# A nanobody against a bacterial DUF5619 domain-containing protein

A lysine stands out on one helix of this bacterial DUF5619 domain-containing protein, placing a positive charge beside a patch of isoleucine, leucine and methionine. Next to the helix runs a β-strand whose backbone is open to pairing with a binder.

Target sequence: MKEIFVTVDGMALDFDTARDIARTLALKMNPHTDEMAWFNRRANQFSPSGIMCRFGDTPGWEQYGKTHGGQRKISVNSGEYVFIFT

Starting nanobody: QVQLVESGGGLVQTGGSLRLSCAASGRTSSIYATGWFRQAPGKEREFVSSIIPKLGIKFYANSVKGRFTISRDNAKNTVYLQMNSLKAEDTAVYYCAATFSKDSMGVLESEYDYWGQGTQVTVSS

Predicted starting complex, target first:
Amino acid sequence: MKEIFVTVDGMALDFDTARDIARTLALKMNPHTDEMAWFNRRANQFSPSGIMCRFGDTPGWEQYGKTHGGQRKISVNSGEYVFIFT
Amino acid sequence: QVQLVESGGGLVQTGGSLRLSCAASGRTSSIYATGWFRQAPGKEREFVSSIIPKLGIKFYANSVKGRFTISRDNAKNTVYLQMNSLKAEDTAVYYCAATFSKDSMGVLESEYDYWGQGTQVTVSS
Repeated sequence: MKEIFVTVDGMALDFDTARDIARTLALKMNPHTDEMAWFNRRANQFSPSGIMCRFGDTPGWEQYGKTHGGQRKISVNSGEYVFIFT
Repeated sequence: QVQLVESGGGLVQTGGSLRLSCAASGRTSSIYATGWFRQAPGKEREFVSSIIPKLGIKFYANSVKGRFTISRDNAKNTVYLQMNSLKAEDTAVYYCAATFSKDSMGVLESEYDYWGQGTQVTVSS
């Protein structure tokens, strides 16, 4: 899975804005991309809900993305917001 | 119809600083985003930083955040990369790039149409 790490400066960043940035990058790399998983560190929330919180040393949302066709992991602002796309 | 020329590279000791310049000429008013990429020997070219001056937004690779600062001087059509606290792993050829596309974040290499020739930065211990 390809990992892209970026820090955004010059704007107040919230989850919705980080998600829009990540989606824009993912669509440029794959026009048919789907969002498979995400993590919001500040809010301590993730998607999909109802999955195992951890799988060994790997968070459940990350493991889900890896096993369900995730091709790209976009980490925004040192992992405050993380998104996995196909 | 844009030409980009990088300058300011050189040899510097670990912990030192350099400022790279990217001077643009031609249709400079059409530039939407300008970015810096770098390529070390045997590695793929990687994103370093970008700026979208109209929006006041800057992007940084996690490896350089807090150490490098991108800025633009509108009067000189020049984008700068101030590199502080340099490390051996910062050794690379640094490339400046530009795009006219208003949907660009400037993070992806594929977003850029215009590239400079590169300037060498060497960080020694």

Every structure here is modeled, and every statement about binding is a prediction drawn from the modeled interface, with nothing measured. Numbering is sequential along each chain and follows no antibody scheme. Target residues are identified as such, and all others belong to the nanobody. Each variant is made from the baseline, the best design up to that point, and compared with it.

At the start, K58 in CDR2 and Y60 in the framework form backbone hydrogen bonds with target D9 and T7, respectively, while F59 rests on target V8. CDR3 covers the helix with M105 and L108, and both D103 and E111 form salt bridges with target K28.

## CDR3 and the helix lysine

F100L/K102R leaves computed binding about the same, and the starting design remains the baseline. Neither position keeps a steady contact with the target before or after the edits, which probably explains the indifference.

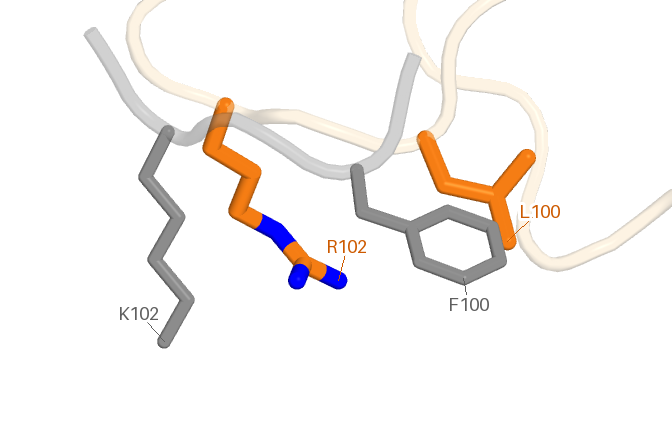
F100L/K102R, with old side chains in gray and new ones in orange; target residues, blue in close-ups, are too distant to be drawn here. These views use one predicted model apiece and draw its polar contacts as dashes; a bond that most other predictions lack is treated as absent in the text.

L108K is less likely to bind, by the model, and is dropped. L108 lies against target L25, K28 and M29, whereas the lysine variant cannot be placed with confidence. A plausible reason is that the edit puts a charge on a nonpolar patch, close to the like charge of target K28.

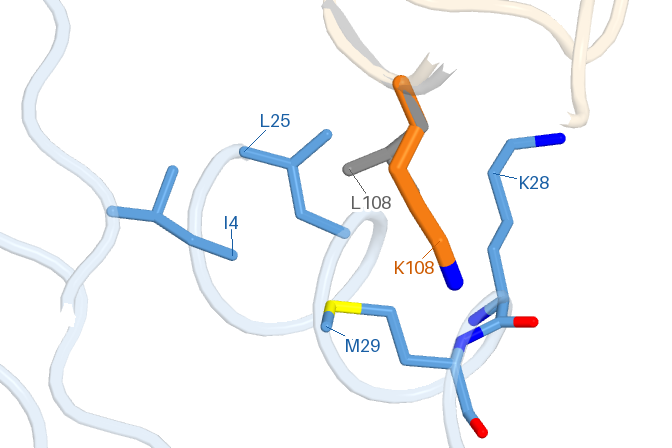
L108K laid onto the earlier design's pose, with target I4, L25, K28 and M29.

S101D/D103E makes no real difference to predicted affinity and is not kept. Position 101 goes from no steady contact to grazing target K28. D103 has a salt bridge and a backbone hydrogen bond with that lysine, while E103 only brushes it. The aspartate's particular bonds therefore seem dispensable, although the added acid may compensate.

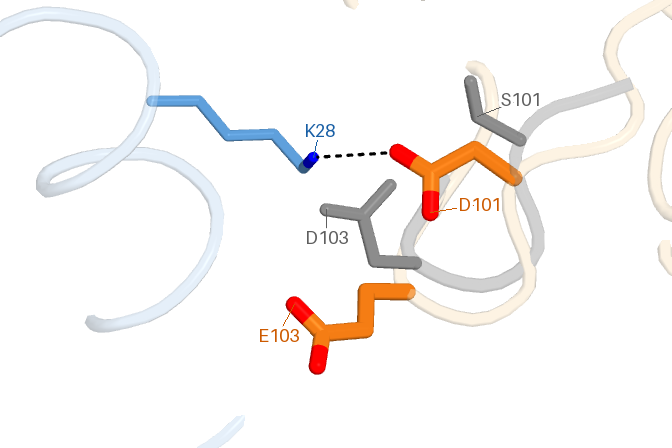
S101D/D103E beside target K28.

## CDR2 along the target strand

K58R/F59K brings a large predicted loss and is discarded. The baseline pairs the backbone of K58 with target D9 and sets F59 on target V8, but the variant has no reliable pose. Replacing a hydrophobic ring with a charge is the more drastic change, though the effects of the two edits cannot be separated.

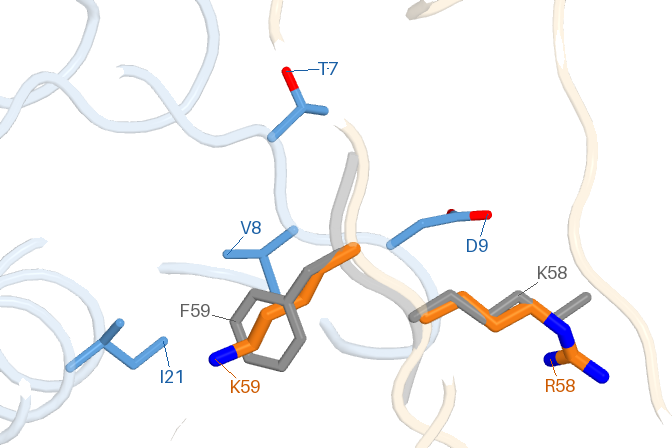
K58R/F59K laid onto the earlier design's pose, with target T7, V8, D9 and I21.

With F59L, computed binding goes up sharply, and this variant becomes the baseline. Where the phenylalanine touches target V8, the leucine reaches target I4 and L25, bridging strand and helix. I57 now meets target V8, L55 reaches target M11, and M105 touches target K28. In exchange, M105 leaves target I21, and target K28 loses its packing with L108 and its salt bridge with E111.

The backbone of K58 now pairs with target T7 instead of D9, so the strands have slid by two residues. The gain plausibly comes from this new register, which lays more of CDR2's hydrophobic side chains against the target.

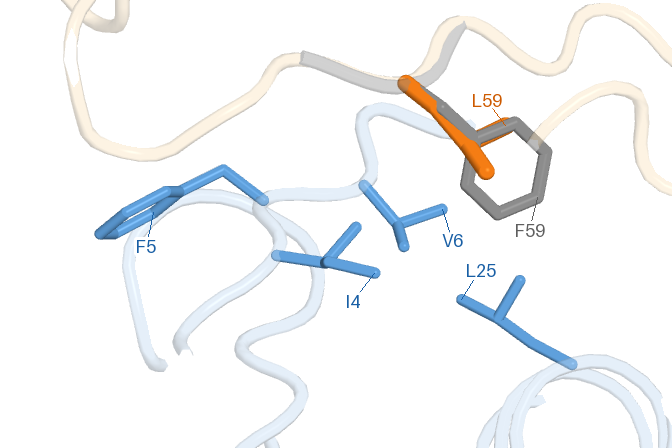
F59L, with the old binder laid onto the new pose, near target I4, F5, V6 and L25.

I57W/L59I is computed to be strongly unfavorable, so the baseline stands. W57 keeps the isoleucine's partners, target V8 and I21, but I59 trades target I4 and L25 for V6. L55 loses target M11, while N62 gains a hydrogen bond to target E3. Either the bulky indole or the β-branched side chain at 59 could be disturbing the fit.

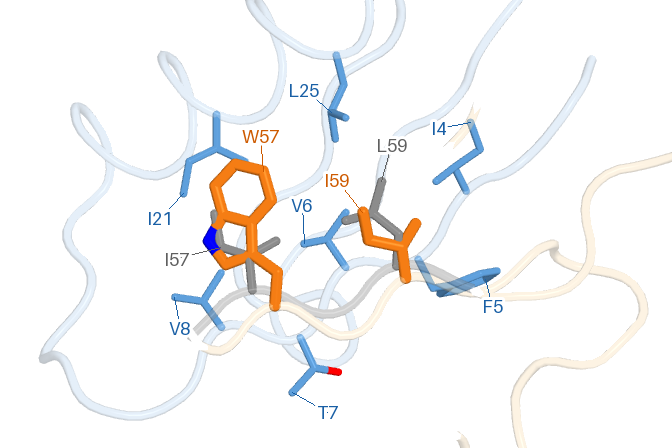
I57W/L59I among target I4, V6, V8, I21 and L25.

For L59F/K102R, predicted affinity is much lower, and neither edit is kept. F59 sits on target V6 and V8 instead of I4 and L25, and position 102 still has no steady contact. L108 and E111 recover their hold on target K28, but L55, M105 and V107 lose target M11, K28 and M29, respectively. The pattern suggests a return toward the starting arrangement, as expected from undoing F59L.

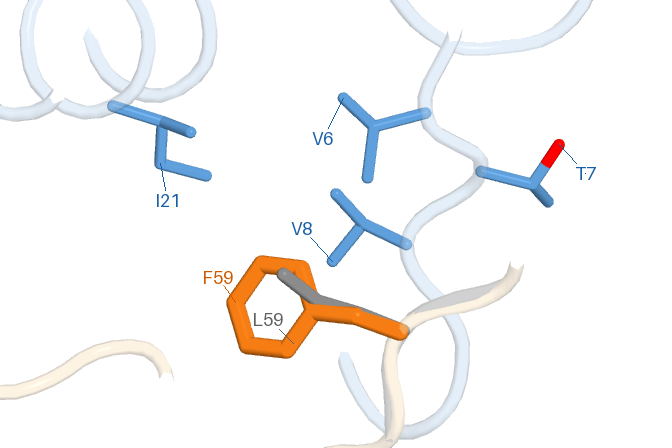
L59F, with the old binder laid onto the new pose, near target V6, T7, V8 and I21.

G56S/L59F is far less likely to bind, by the model, and is also set aside. F59 again lands on target V6 and V8, L55 loses target M11, and V107 loses target M29, even as other CDR3 contacts with the helix return. G56 has a backbone hydrogen bond with target D9, whereas S56 only skims target D9 and G10. Glycine may allow a backbone shape that serine resists, but L59F could account for the loss by itself.

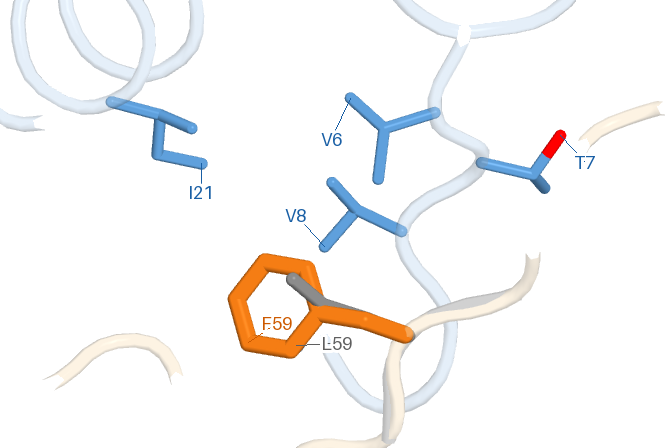
L59F in the G56S/L59F variant, with the old binder laid onto the new pose, beside target V6, T7, V8 and I21.

## Polar contacts at the helix and strand

D103L/S104D leaves computed binding essentially level, and the baseline is unchanged. L103 gives up the aspartate's backbone hydrogen bond to target K28, while position 104 goes from a faint touch to a salt bridge with it. M105 also loses contact with that lysine. These changes may simply offset one another.

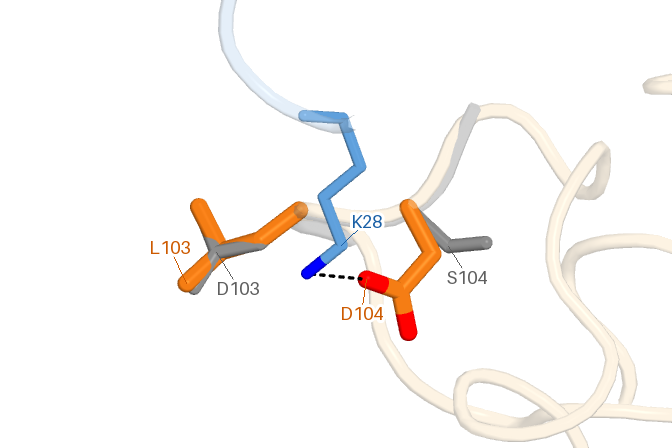
D103L/S104D around target K28.

A33V/K58S gives a predicted gain, and both edits join L59 in the baseline. Position 33, in CDR1, has no steady target contact as either residue. S58 keeps the lysine's backbone hydrogen bond with target T7, and M105 comes away from target K28. The contacts do not explain the gain, and neither edit can take the credit alone.

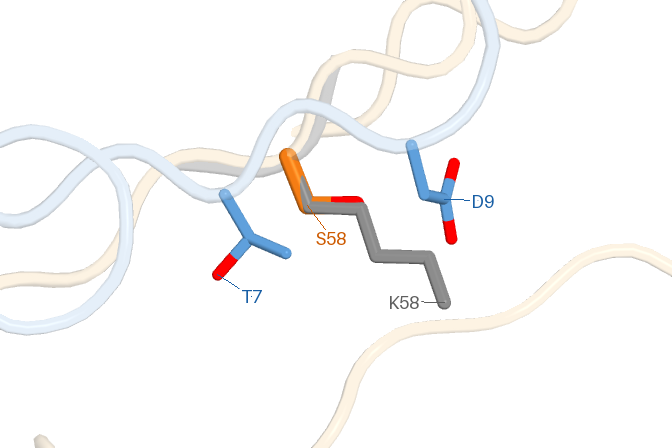
K58S next to target T7 and D9.

With D103Q/L108Q, computed binding goes down, and the edits are dropped. Both original residues only graze target K28 in this baseline. Q103 makes a backbone hydrogen bond with that lysine, and Q108 bonds to its backbone. The new bonds may not repay the cost of taking polar groups out of water, particularly where a leucine used to sit.

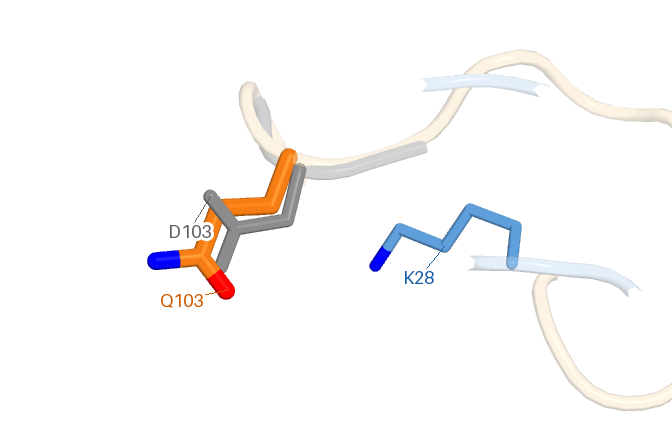
D103Q beside target K28.

## CDR2 between strand and helix

I57Q produces a large predicted loss and is not carried forward. I57 nestles against target V8 and I21, and with glutamine the model finds no dependable placement. This single edit suggests that the spot between strand and helix needs a hydrophobic side chain, since an amide would find little to bond with there.

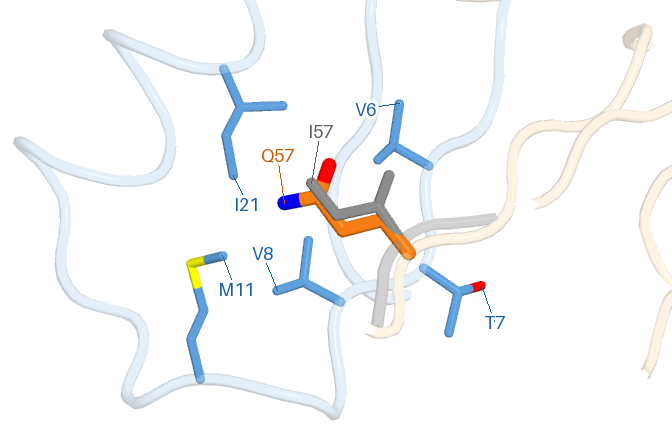
I57Q laid onto the earlier design's pose, with target V6, T7, V8, M11 and I21.

After S58N, predicted affinity is much lower, so serine stays. Asparagine keeps the backbone bond with target T7 and adds a hydrogen bond to target D9. However, L59 moves from target I4 to V6, and L55 loses target M11. The extra bond may draw the strand away from its best packing. Size alone is an unlikely explanation, because the longer lysine is compatible with that packing.

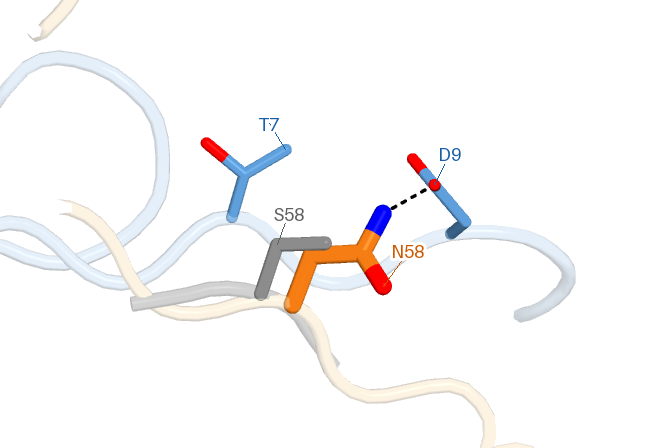
S58N next to target T7 and D9.

L59F/S104A is computed to be favorable and becomes the baseline. This time F59 keeps the leucine's partners, target I4 and L25, and adds target V6. A104, like the serine, only brushes target K28. G56 gains a backbone hydrogen bond with target G10, M105 regains target I21, and E111 restores its salt bridge with target K28.

Phenylalanine thus behaves differently than in the earlier variants, which carry A33, K58 and S104. The changed surroundings may let the ring fill the space between strand and helix without shifting the register, but no variant separates its contribution from that of S104A.

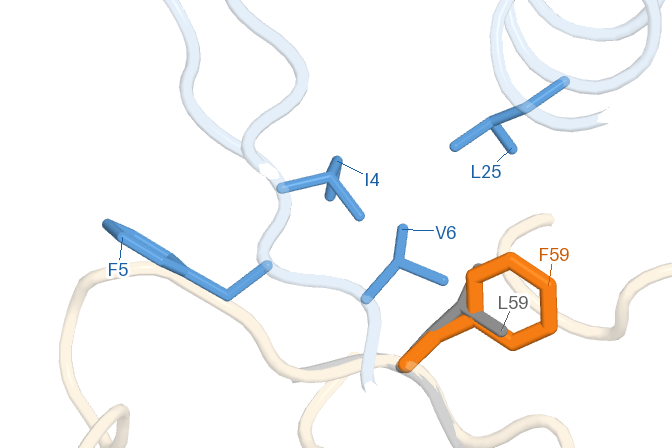
L59F against target I4, F5, V6 and L25.

## The target's methionines

L55F/L108G is less likely to bind, by the model, and the baseline holds. F55 contacts target M11 as the leucine does, but neighboring G56 loses its bond with target G10. G108 gives up the leucine's light touch on target K28 and M29. The ring may strain the CDR2 turn, or the glycine may loosen CDR3.

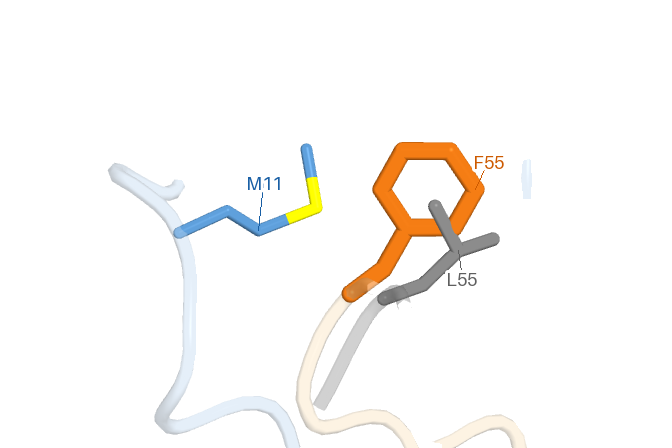
L55F against target M11.

With L108E/E111Y, computed binding falls steeply, and neither edit is kept. E108 presses more closely on target M29 than the leucine does, while Y111 replaces the salt bridge to target K28 with a glancing contact. Farther away, F47 and F59 both lose target I4 and M105 loses target I21, although N62 gains a hydrogen bond to target E3. Removing an ion pair while setting a charge against methionine may unsettle the wider interface.

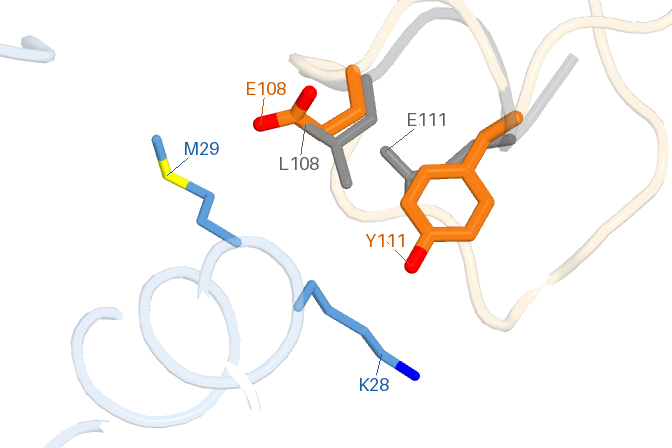
L108E/E111Y beside target K28 and M29.

## The whole interface

The best design overall carries A33V/K58S/S104A, with position 59 back at its original phenylalanine. Its predicted affinity is far higher than that of the start, and its interface is modeled with confidence.

Final nanobody: QVQLVESGGGLVQTGGSLRLSCAASGRTSSIYVTGWFRQAPGKEREFVSSIIPKLGISFYANSVKGRFTISRDNAKNTVYLQMNSLKAEDTAVYYCAATFSKDAMGVLESEYDYWGQGTQVTVSS

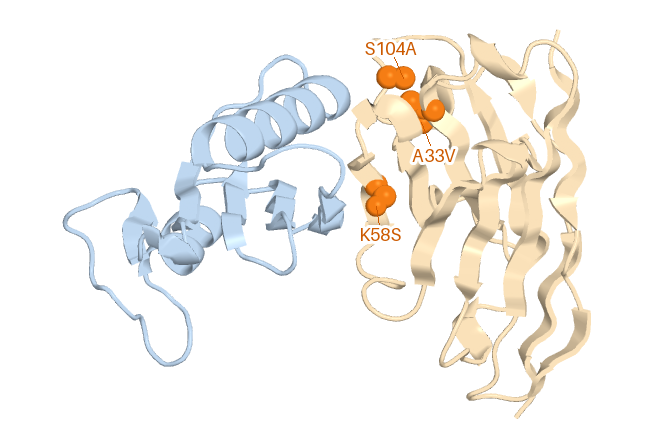
The whole final complex, with the target in pale blue, the binder in pale orange and the side chains that differ from the start as orange spheres.

The predictions favor a binder that pairs along the target strand in a particular register: G56 with target D9 and G10, S58 with target T7, Y60 with target F5, and N62 with target E3. Hydrophobic side chains fill in around this backbone ladder. L55 covers target M11, and I57 meets target V8, M11 and I21. Position 59 can be leucine or phenylalanine, provided it reaches target I4 and L25.

On the helix, the predictions favor nonpolar M105 and V107 over the patch around target L25, with acidic E111 facing target K28. Leucine is the safest choice at 108, since every variant replacing it shows a predicted loss, though only L108K tests it alone. Positions 100 to 104 appear more tolerant.

By the model, the edits to avoid are a polar residue at 57, asparagine at 58 and lysine at 108. Paired edits also cast doubt on a bulky ring at 57 and on a charged or β-branched residue at 59. An added hydrogen bond or salt bridge is predicted to be a poor trade when it comes at the cost of CDR2's packing on target I4 and M11.